# Designing a Minibinder for a Cyanovirin-N Domain

How does a small protein grip an exposed β-strand? The strand's backbone offers hydrogen bonds, while the valines, isoleucine and threonines on and around it offer shallow surfaces for packing. That is the problem posed by our target, a Cyanovirin-N domain-containing protein from Didymosphaeriaceae.

Target sequence: MRTTLLLLSTLVAIGFATPVQQAPQPPVSCTGNQKENILVSHDYKFSPTSDTYEICNGLCFDFPAEYNNSISAIDPNDHATQTCTLYECRAGGAGAVVIGNSRVNDLRTLVPNLDKQASSILCSWTG

Starting binder, 64 residues: QRYRPVPVERKFDEDGDPVYSLYADIDPEALRNPEVAAEIAEALAEAQREYPGASVVLRVRPPQ

Backbone model:
Amino acid sequence: MRTTLLLLSTLVAIGFATPVQQAPQPPVSCTGNQKENILVSHDYKFSPTSDTYEICNGLCFDFPAEYNNSISAIDPNDHATQTCTLYECRAGGAGAVVIGNSRVNDLRTLVPNLDKQASSILCSWTG
Amino acid sequence: QRYRPVPVERKFDEDGDPVYSLYADIDPEALRNPEVAAEIAEALAEAQREYPGASVVLRVRPPQ
Repeated sequence: MRTTLLLLSTLVAIGFATPVQQAPQPPVSCTGNQKENILVSHDYKFSPTSDTYEICNGLCFDFPAEYNNSISAIDPNDHATQTCTLYECRAGGAGAVVIGNSRVNDLRTLVPNLDKQASSILCSWTG
Repeated sequence: QRYRPVPVERKFDEDGDPVYSLYADIDPEALRNPEVAAEIAEALAEAQREYPGASVVLRVRPPQ
């Protein structure tokens, strides 16, 4: 029927304002304000692609296989009380750098250099 | 202040934007304690104010 085409167009356009995709991950155990997103990328400066993971306040998150040892850029969120620590080893092991809430466009700039070597991240915040 | 980061190195990313690496003699395991994490977050925020427009990150005690 004549007017149904207009309704379909408007509904579709609203749903796709943010093309960044959630990366596959195990379900997180936390809810509400204990849950935050982080942005990761295989590519420096998050271009051409990036993905998100959900993480929990105070729990070390092991990157799934898609991003394990393959991250070149990371943005932990600008939450004022959030601080994140990036680890070379899984489960919060050795090789740590605290990135705070700072966006890091190029992990080669870290000391130690964690480009394509990060295996886990631990973020915490108050609130 | 229990943890006082000191400057270690300044590097530049591909766009020429600076990344300042600080160091604090802190056991990485201590960062699991939310009080320690909050103190470190506050210290980094203070350091960030000295370097507006840059990323400020912290190296902790390396394992040997």

Every structure and verdict here comes from computation, not from measured affinity. Each round modifies the working design, meaning the best so far, and is judged against it. Residues belong to the binder unless marked as the target's.

## Round 1

Q: Ser21 rests against target Val111, and Ile40 grazes target Val98. What do S21D and I40Y do?

A: They are predicted to impair binding severely, and no reliable pose emerges. A carboxylate beside a valine may be costly, as may the bulkier tyrosine.

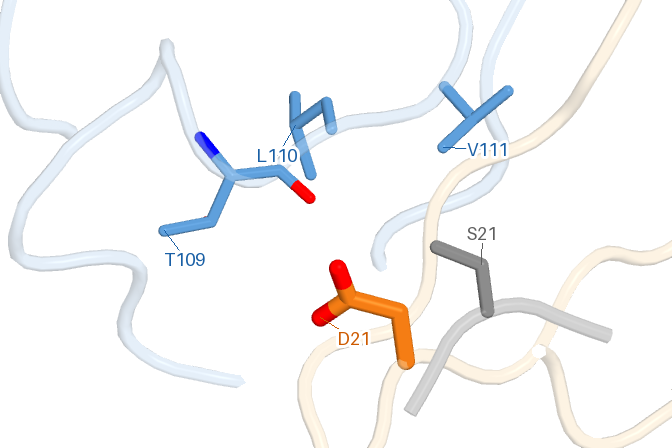
S21D laid onto the earlier pose near target Thr109, Leu110 and Val111, with the old side chain gray, the new one orange and target residues blue. Dashes in these pictures mark polar contacts in a single prediction; the text counts only contacts that most of the models share.

## Round 2

Q: Loop residue Asn33 and helix 2 residue Ala43 make no steady target contact. What follows from N33D and A43I?

A: A predicted gain, and this becomes the working design. Neither new residue engages the target, so contacts do not explain it.

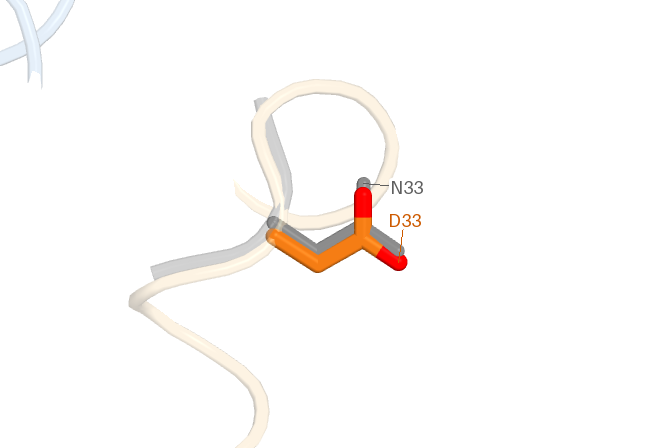
N33D, with no target residue near enough to draw.

## Round 3

Q: Tyr23 is off the interface, while Val57, on strand 3, packs against target Val97, Ile99 and Leu110. How do Y23Q and V57T fare?

A: The pair outperforms in silico and is kept. Thr57, shaped much like valine, retains target Ile99 and Leu110. Lys11 gains a hydrogen bond to target Leu110's backbone and helix 2 packs on target Val98, while Ser55 and Pro63 lose contacts. The binder may seat differently, but neither substitution can be singled out.

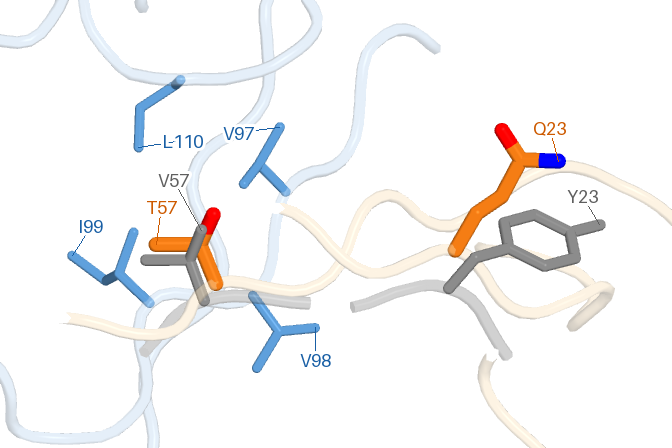
V57T and Y23Q, with target Val97, Val98, Ile99 and Leu110.

## Round 4

Q: Ala41 packs on target Thr83, and Arg59 on target Val111 and Pro112. What about A41H with R59H?

A: A large predicted loss, with no dependable complex. An imidazole may not fit where a methyl group sat, though either histidine could be responsible.

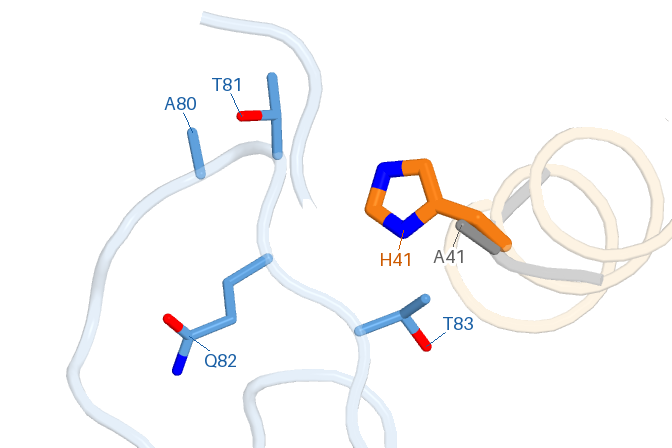
A41H laid onto the earlier pose, near target Thr81, Gln82 and Thr83.

## Round 5

Q: Pro28 brushes target Tyr87, Gly93 and Ala96, Leu44 packs on target Val98, and Arg59 lies against target Val111 and Pro112. What do P28A, L44P and R59A bring?

A: They are predicted to be strongly deleterious, leaving the pose uncertain. Proline is a natural suspect, since it lacks the amide hydrogen that helix 2 needs.

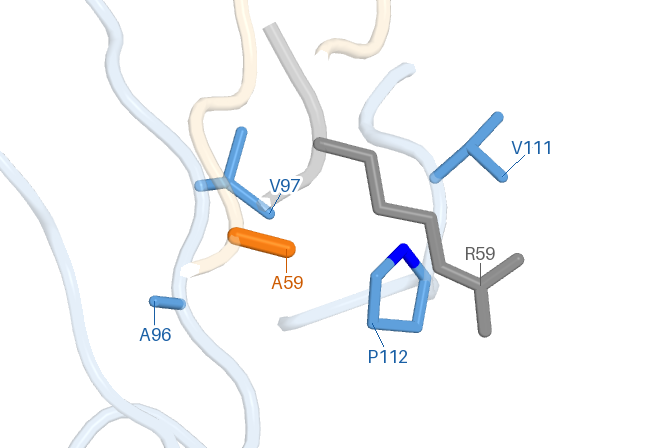
R59A laid onto the earlier pose, with target Ala96, Val97, Val111 and Pro112.

## Round 6

Q: Glu9 leans on target Val111, and Leu44 on target Val98. How does E9M with L44R compare?

A: It underperforms badly in silico and finds no convincing pose. Arg44 plausibly forces charge into a nonpolar contact, although Met9 may contribute.

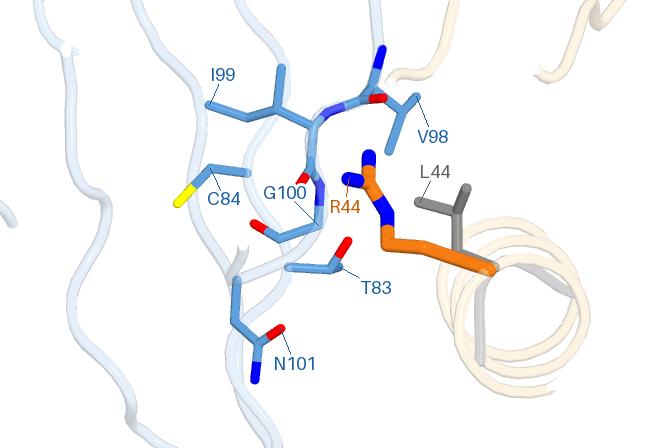
L44R laid onto the earlier pose, near target Thr83, Val98, Ile99 and Gly100.

## Round 7

Q: Leu31, on helix 1, covers target Thr85, and Arg59 still meets target Val111 and Pro112. What happens with L31E and R59V?

A: The predicted loss is large, and the binder cannot be placed with confidence. Glutamate may pay heavily for shedding water where leucine packed, but Val59 is not cleared.

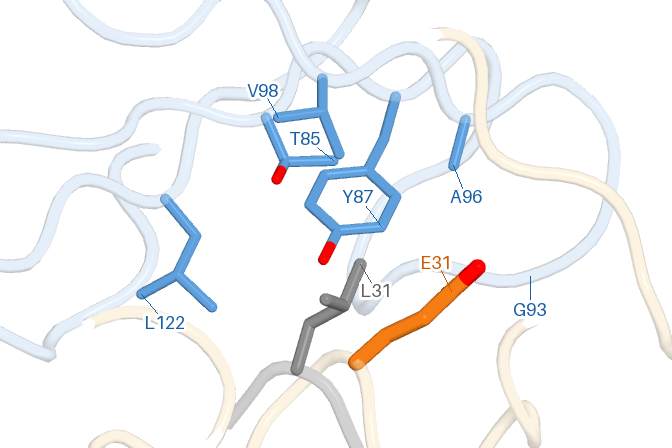
L31E, with target Thr85, Tyr87, Val98 and Leu122.

## Round 8

Q: Gln48, on helix 2, just reaches target Ser102, and Arg59 packs on target Val111 and Pro112. What comes of Q48R and R59A?

A: They are predicted to improve binding and are carried forward. Arg48 hydrogen-bonds to target Ser102 and the backbone of target Ile99, while Ala59 only skims the surface. Lys11 loses its bond to target Leu110, and Leu44's packing loosens. Arginine's long reach may outweigh these losses, though neither substitution is tested alone.

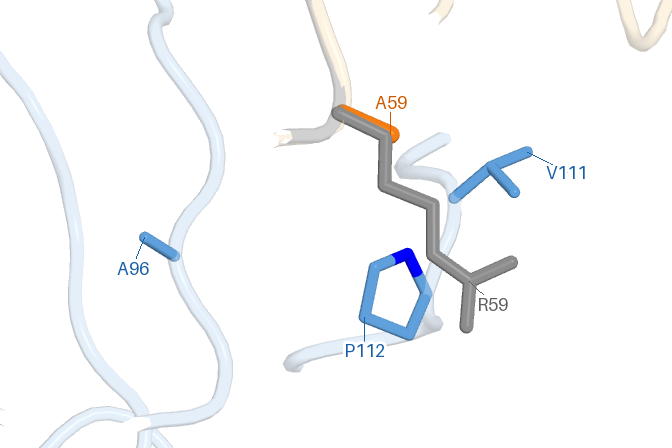
R59A, with target Ala96, Val111 and Pro112.

## Round 9

Q: Lys11 packs on and hydrogen-bonds to target Thr109, Ala37 grazes target Thr83 and Ser124, and Val60 packs on target Ala96. What do K11Y, A37Y and V60A do?

A: Together they are predicted to impair binding greatly. Tyr37 packs widely and hydrogen-bonds to target Thr85 and Leu122. Tyr11 and Ala60, however, keep only their hydrogen bonds, and Ser21 leaves target Val111. The new contacts apparently cannot repay the lost packing.

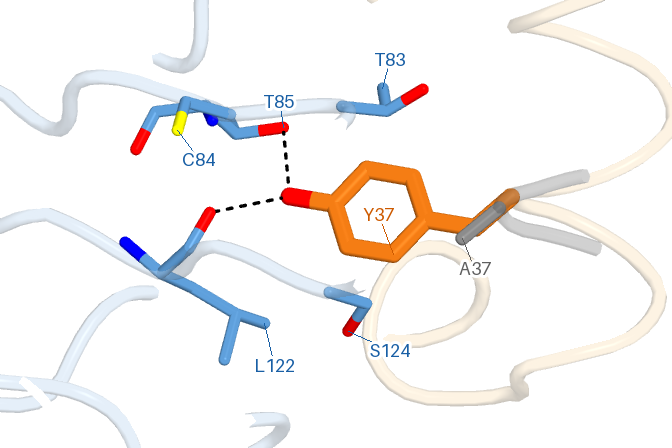
A37Y, with target Thr83, Thr85, Leu122 and Ser124.

## Round 10

Q: Glu9 packs on target Val111, which Ala59 touches lightly. How do E9G and A59L perform?

A: They underperform by a wide margin in silico. Gly9 loses the contact, Leu59 still only skims the target, and Val60 stops packing on target Ala96. Glycine may also loosen strand 1.

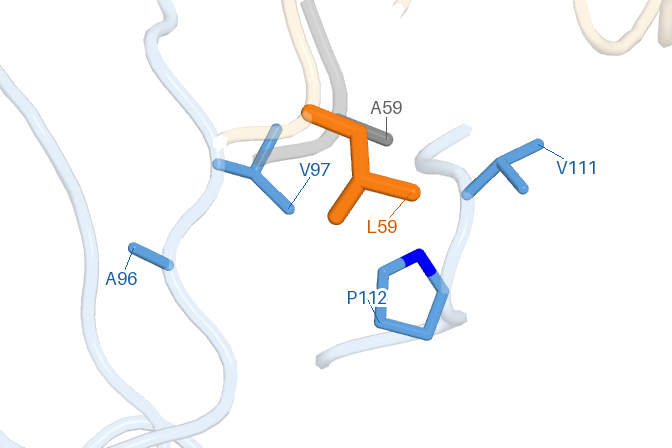
A59L, with target Ala96, Val97, Val111 and Pro112.

## Round 11

Q: Arg32 hydrogen-bonds to target Ala91's backbone, and Val60 both packs and pairs its backbone with target Ala96. What about R32Y and V60K?

A: A large predicted loss, without a trustworthy pose. Lysine may suit this small nonpolar contact poorly, and tyrosine may be unable to replace arginine's bond.

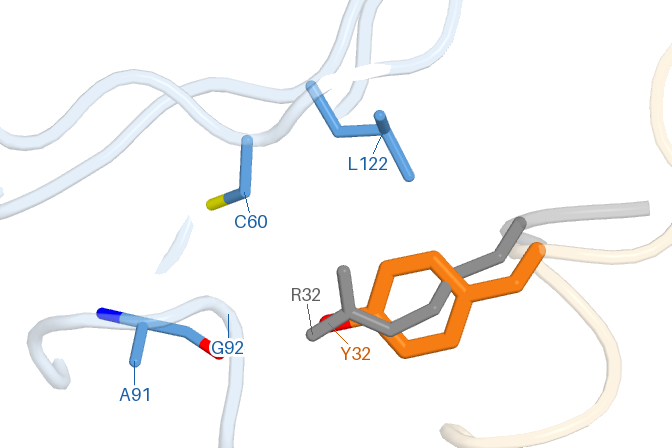
R32Y laid onto the earlier pose, near target Cys60, Ala91, Gly92 and Leu122.

## Round 12

Q: Lys11 holds target Thr109, Pro28 brushes target Tyr87, Gly92 and Gly93, and Ala59 skims target Ala96, Val111 and Pro112. What follows from K11E, P28A and A59V?

A: The trio is predicted to be highly deleterious, and no pose is credible. Charge reversal, lost proline rigidity or added bulk could each contribute.

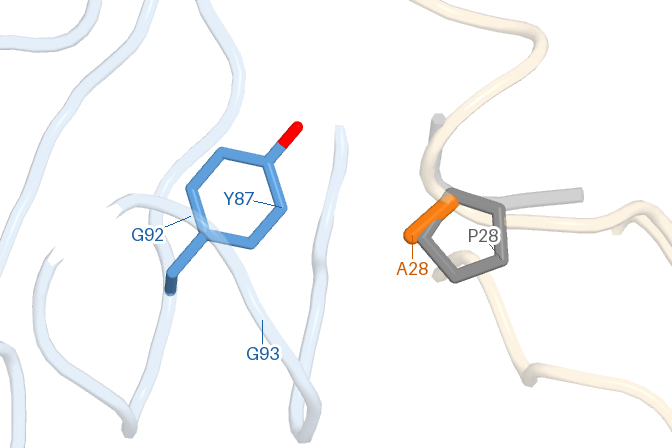
P28A laid onto the earlier pose, with target Tyr87, Gly92 and Gly93.

## Round 13

Q: Pro28 and Ala59 keep those same light contacts. What if both become leucine, through P28L and A59L?

A: Binding is predicted to be severely impaired, with the pose unresolved. A light touch need not signal room to fill, and Pro28 may help shape helix 1.

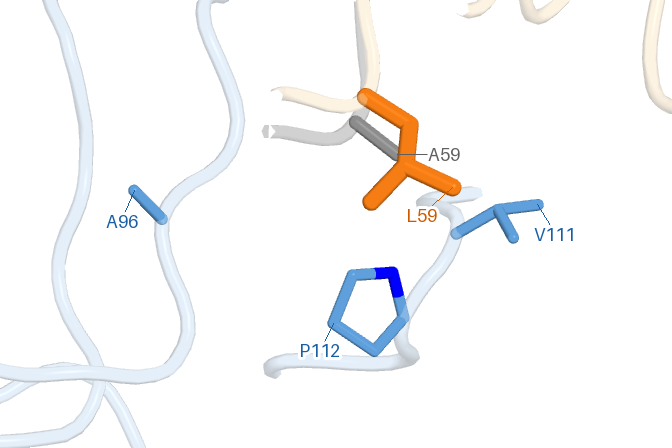
A59L, with target Ala96, Val111 and Pro112.

## Round 14

Q: Tyr20 on strand 2, Glu29 on helix 1 and Ala45 on helix 2 have no steady target contact. How do Y20V, E29D and A45E fare?

A: They are predicted to be beneficial and join the working design. All remain off the interface, so any effect is presumably indirect, perhaps through the binder's fold.

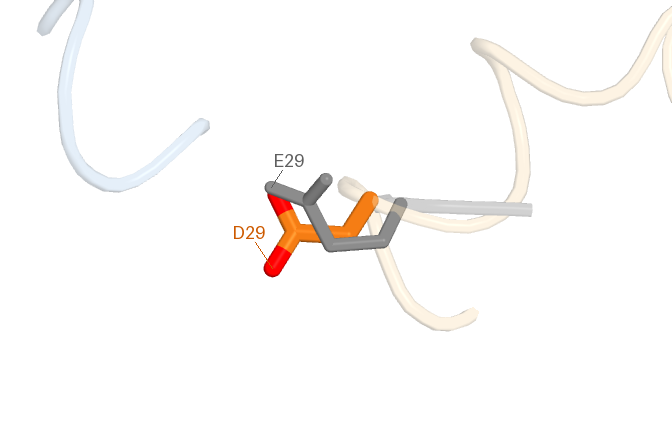
E29D, with no target residue in drawing range.

## Round 15

Q: Ala37 grazes target Thr83 and Ser124, while Leu58 packs and pairs its backbone with target Val98. What do A37W and L58F bring?

A: A large predicted loss, and no reliable complex. Either ring could push the paired strands apart.

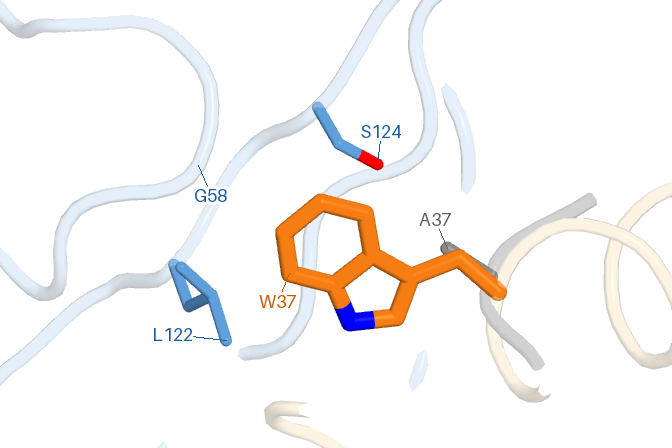
A37W, with target Gly58, Leu122 and Ser124.

## Round 16

Q: Asp15 forms a salt bridge with target Lys45, and Leu44 now lightly touches target Val98 and Gly100. What happens with D15E and L44F?

A: The variant falls far behind in silico. Glu15 keeps the bridge, Phe44 packs on target Val98, Ile99 and Gly100, and contacts appear at target Ser124 and Thr126, yet Ile40 leaves target Val98. The ring may shift helix 2, but the contacts alone do not explain so large a loss.

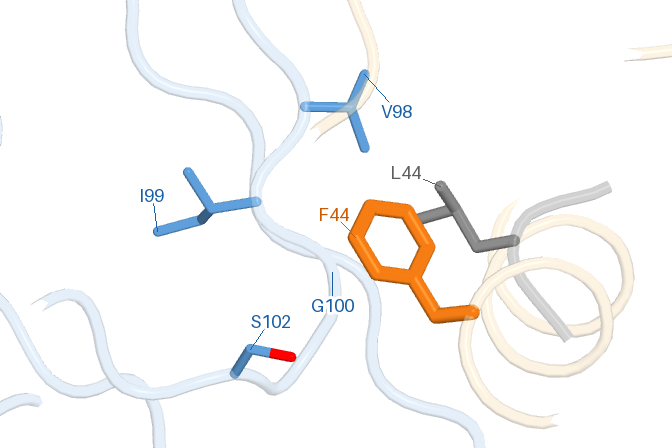
L44F, with target Val98, Ile99, Gly100 and Ser102.

## Round 17

Q: Tyr3, in a loop, and Arg10, on strand 1, lack steady target contacts. What do Y3F and R10I do?

A: They are predicted to be neutral and are not kept. Neither engages the target, and Leu31's packing on target Thr85 lapses without evident cost.

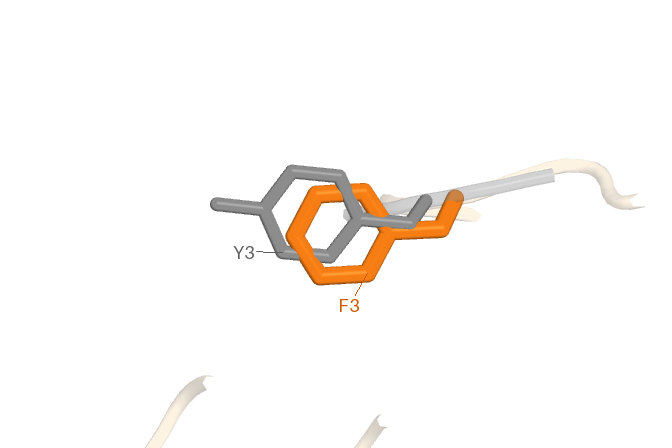
Y3F, with no target residue close enough to show.

## What the target wants

The best design comes from round 14 and carries Y20V, Y23Q, E29D, N33D, A43I, A45E, Q48R, V57T and R59A. It far outperforms the start in silico, with a confidently modelled interface.

Final binder: QRYRPVPVERKFDEDGDPVVSLQADIDPDALRDPEVAAEIAEILEEARREYPGASVTLAVRPPQ

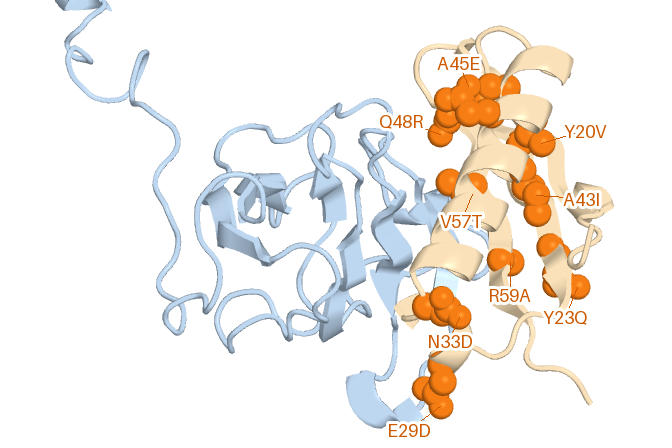
The final complex, with the target pale blue, the binder pale orange and side chains that differ from the start as orange spheres.

The predictions favor an intact strand pairing, with Leu58 and Val60 bonding to and packing on target Val98 and Ala96, and compact Thr57 against target Ile99 and Leu110. Around it they favor aliphatic side chains, with Ile40 on target Val98 and Leu31 on target Thr85 and Tyr87. Glu9, Ser21 and Lys11 cover target Val111 and Thr109.

At the rim, they favor charged residues. Arg48 now hydrogen-bonds to target Asn101, Arg32 packs on target Leu122, and Glu14 and Asp15 form salt bridges with target Lys45, although Glu14 also lies near target Asp106.

Because substitutions always come in groups, the warnings are inferences. The predictions favor keeping Pro28, Leu44 and a small residue at 59, while avoiding rings at 37, 40, 41 and 58 and new charges at 21, 31, 44 and 60.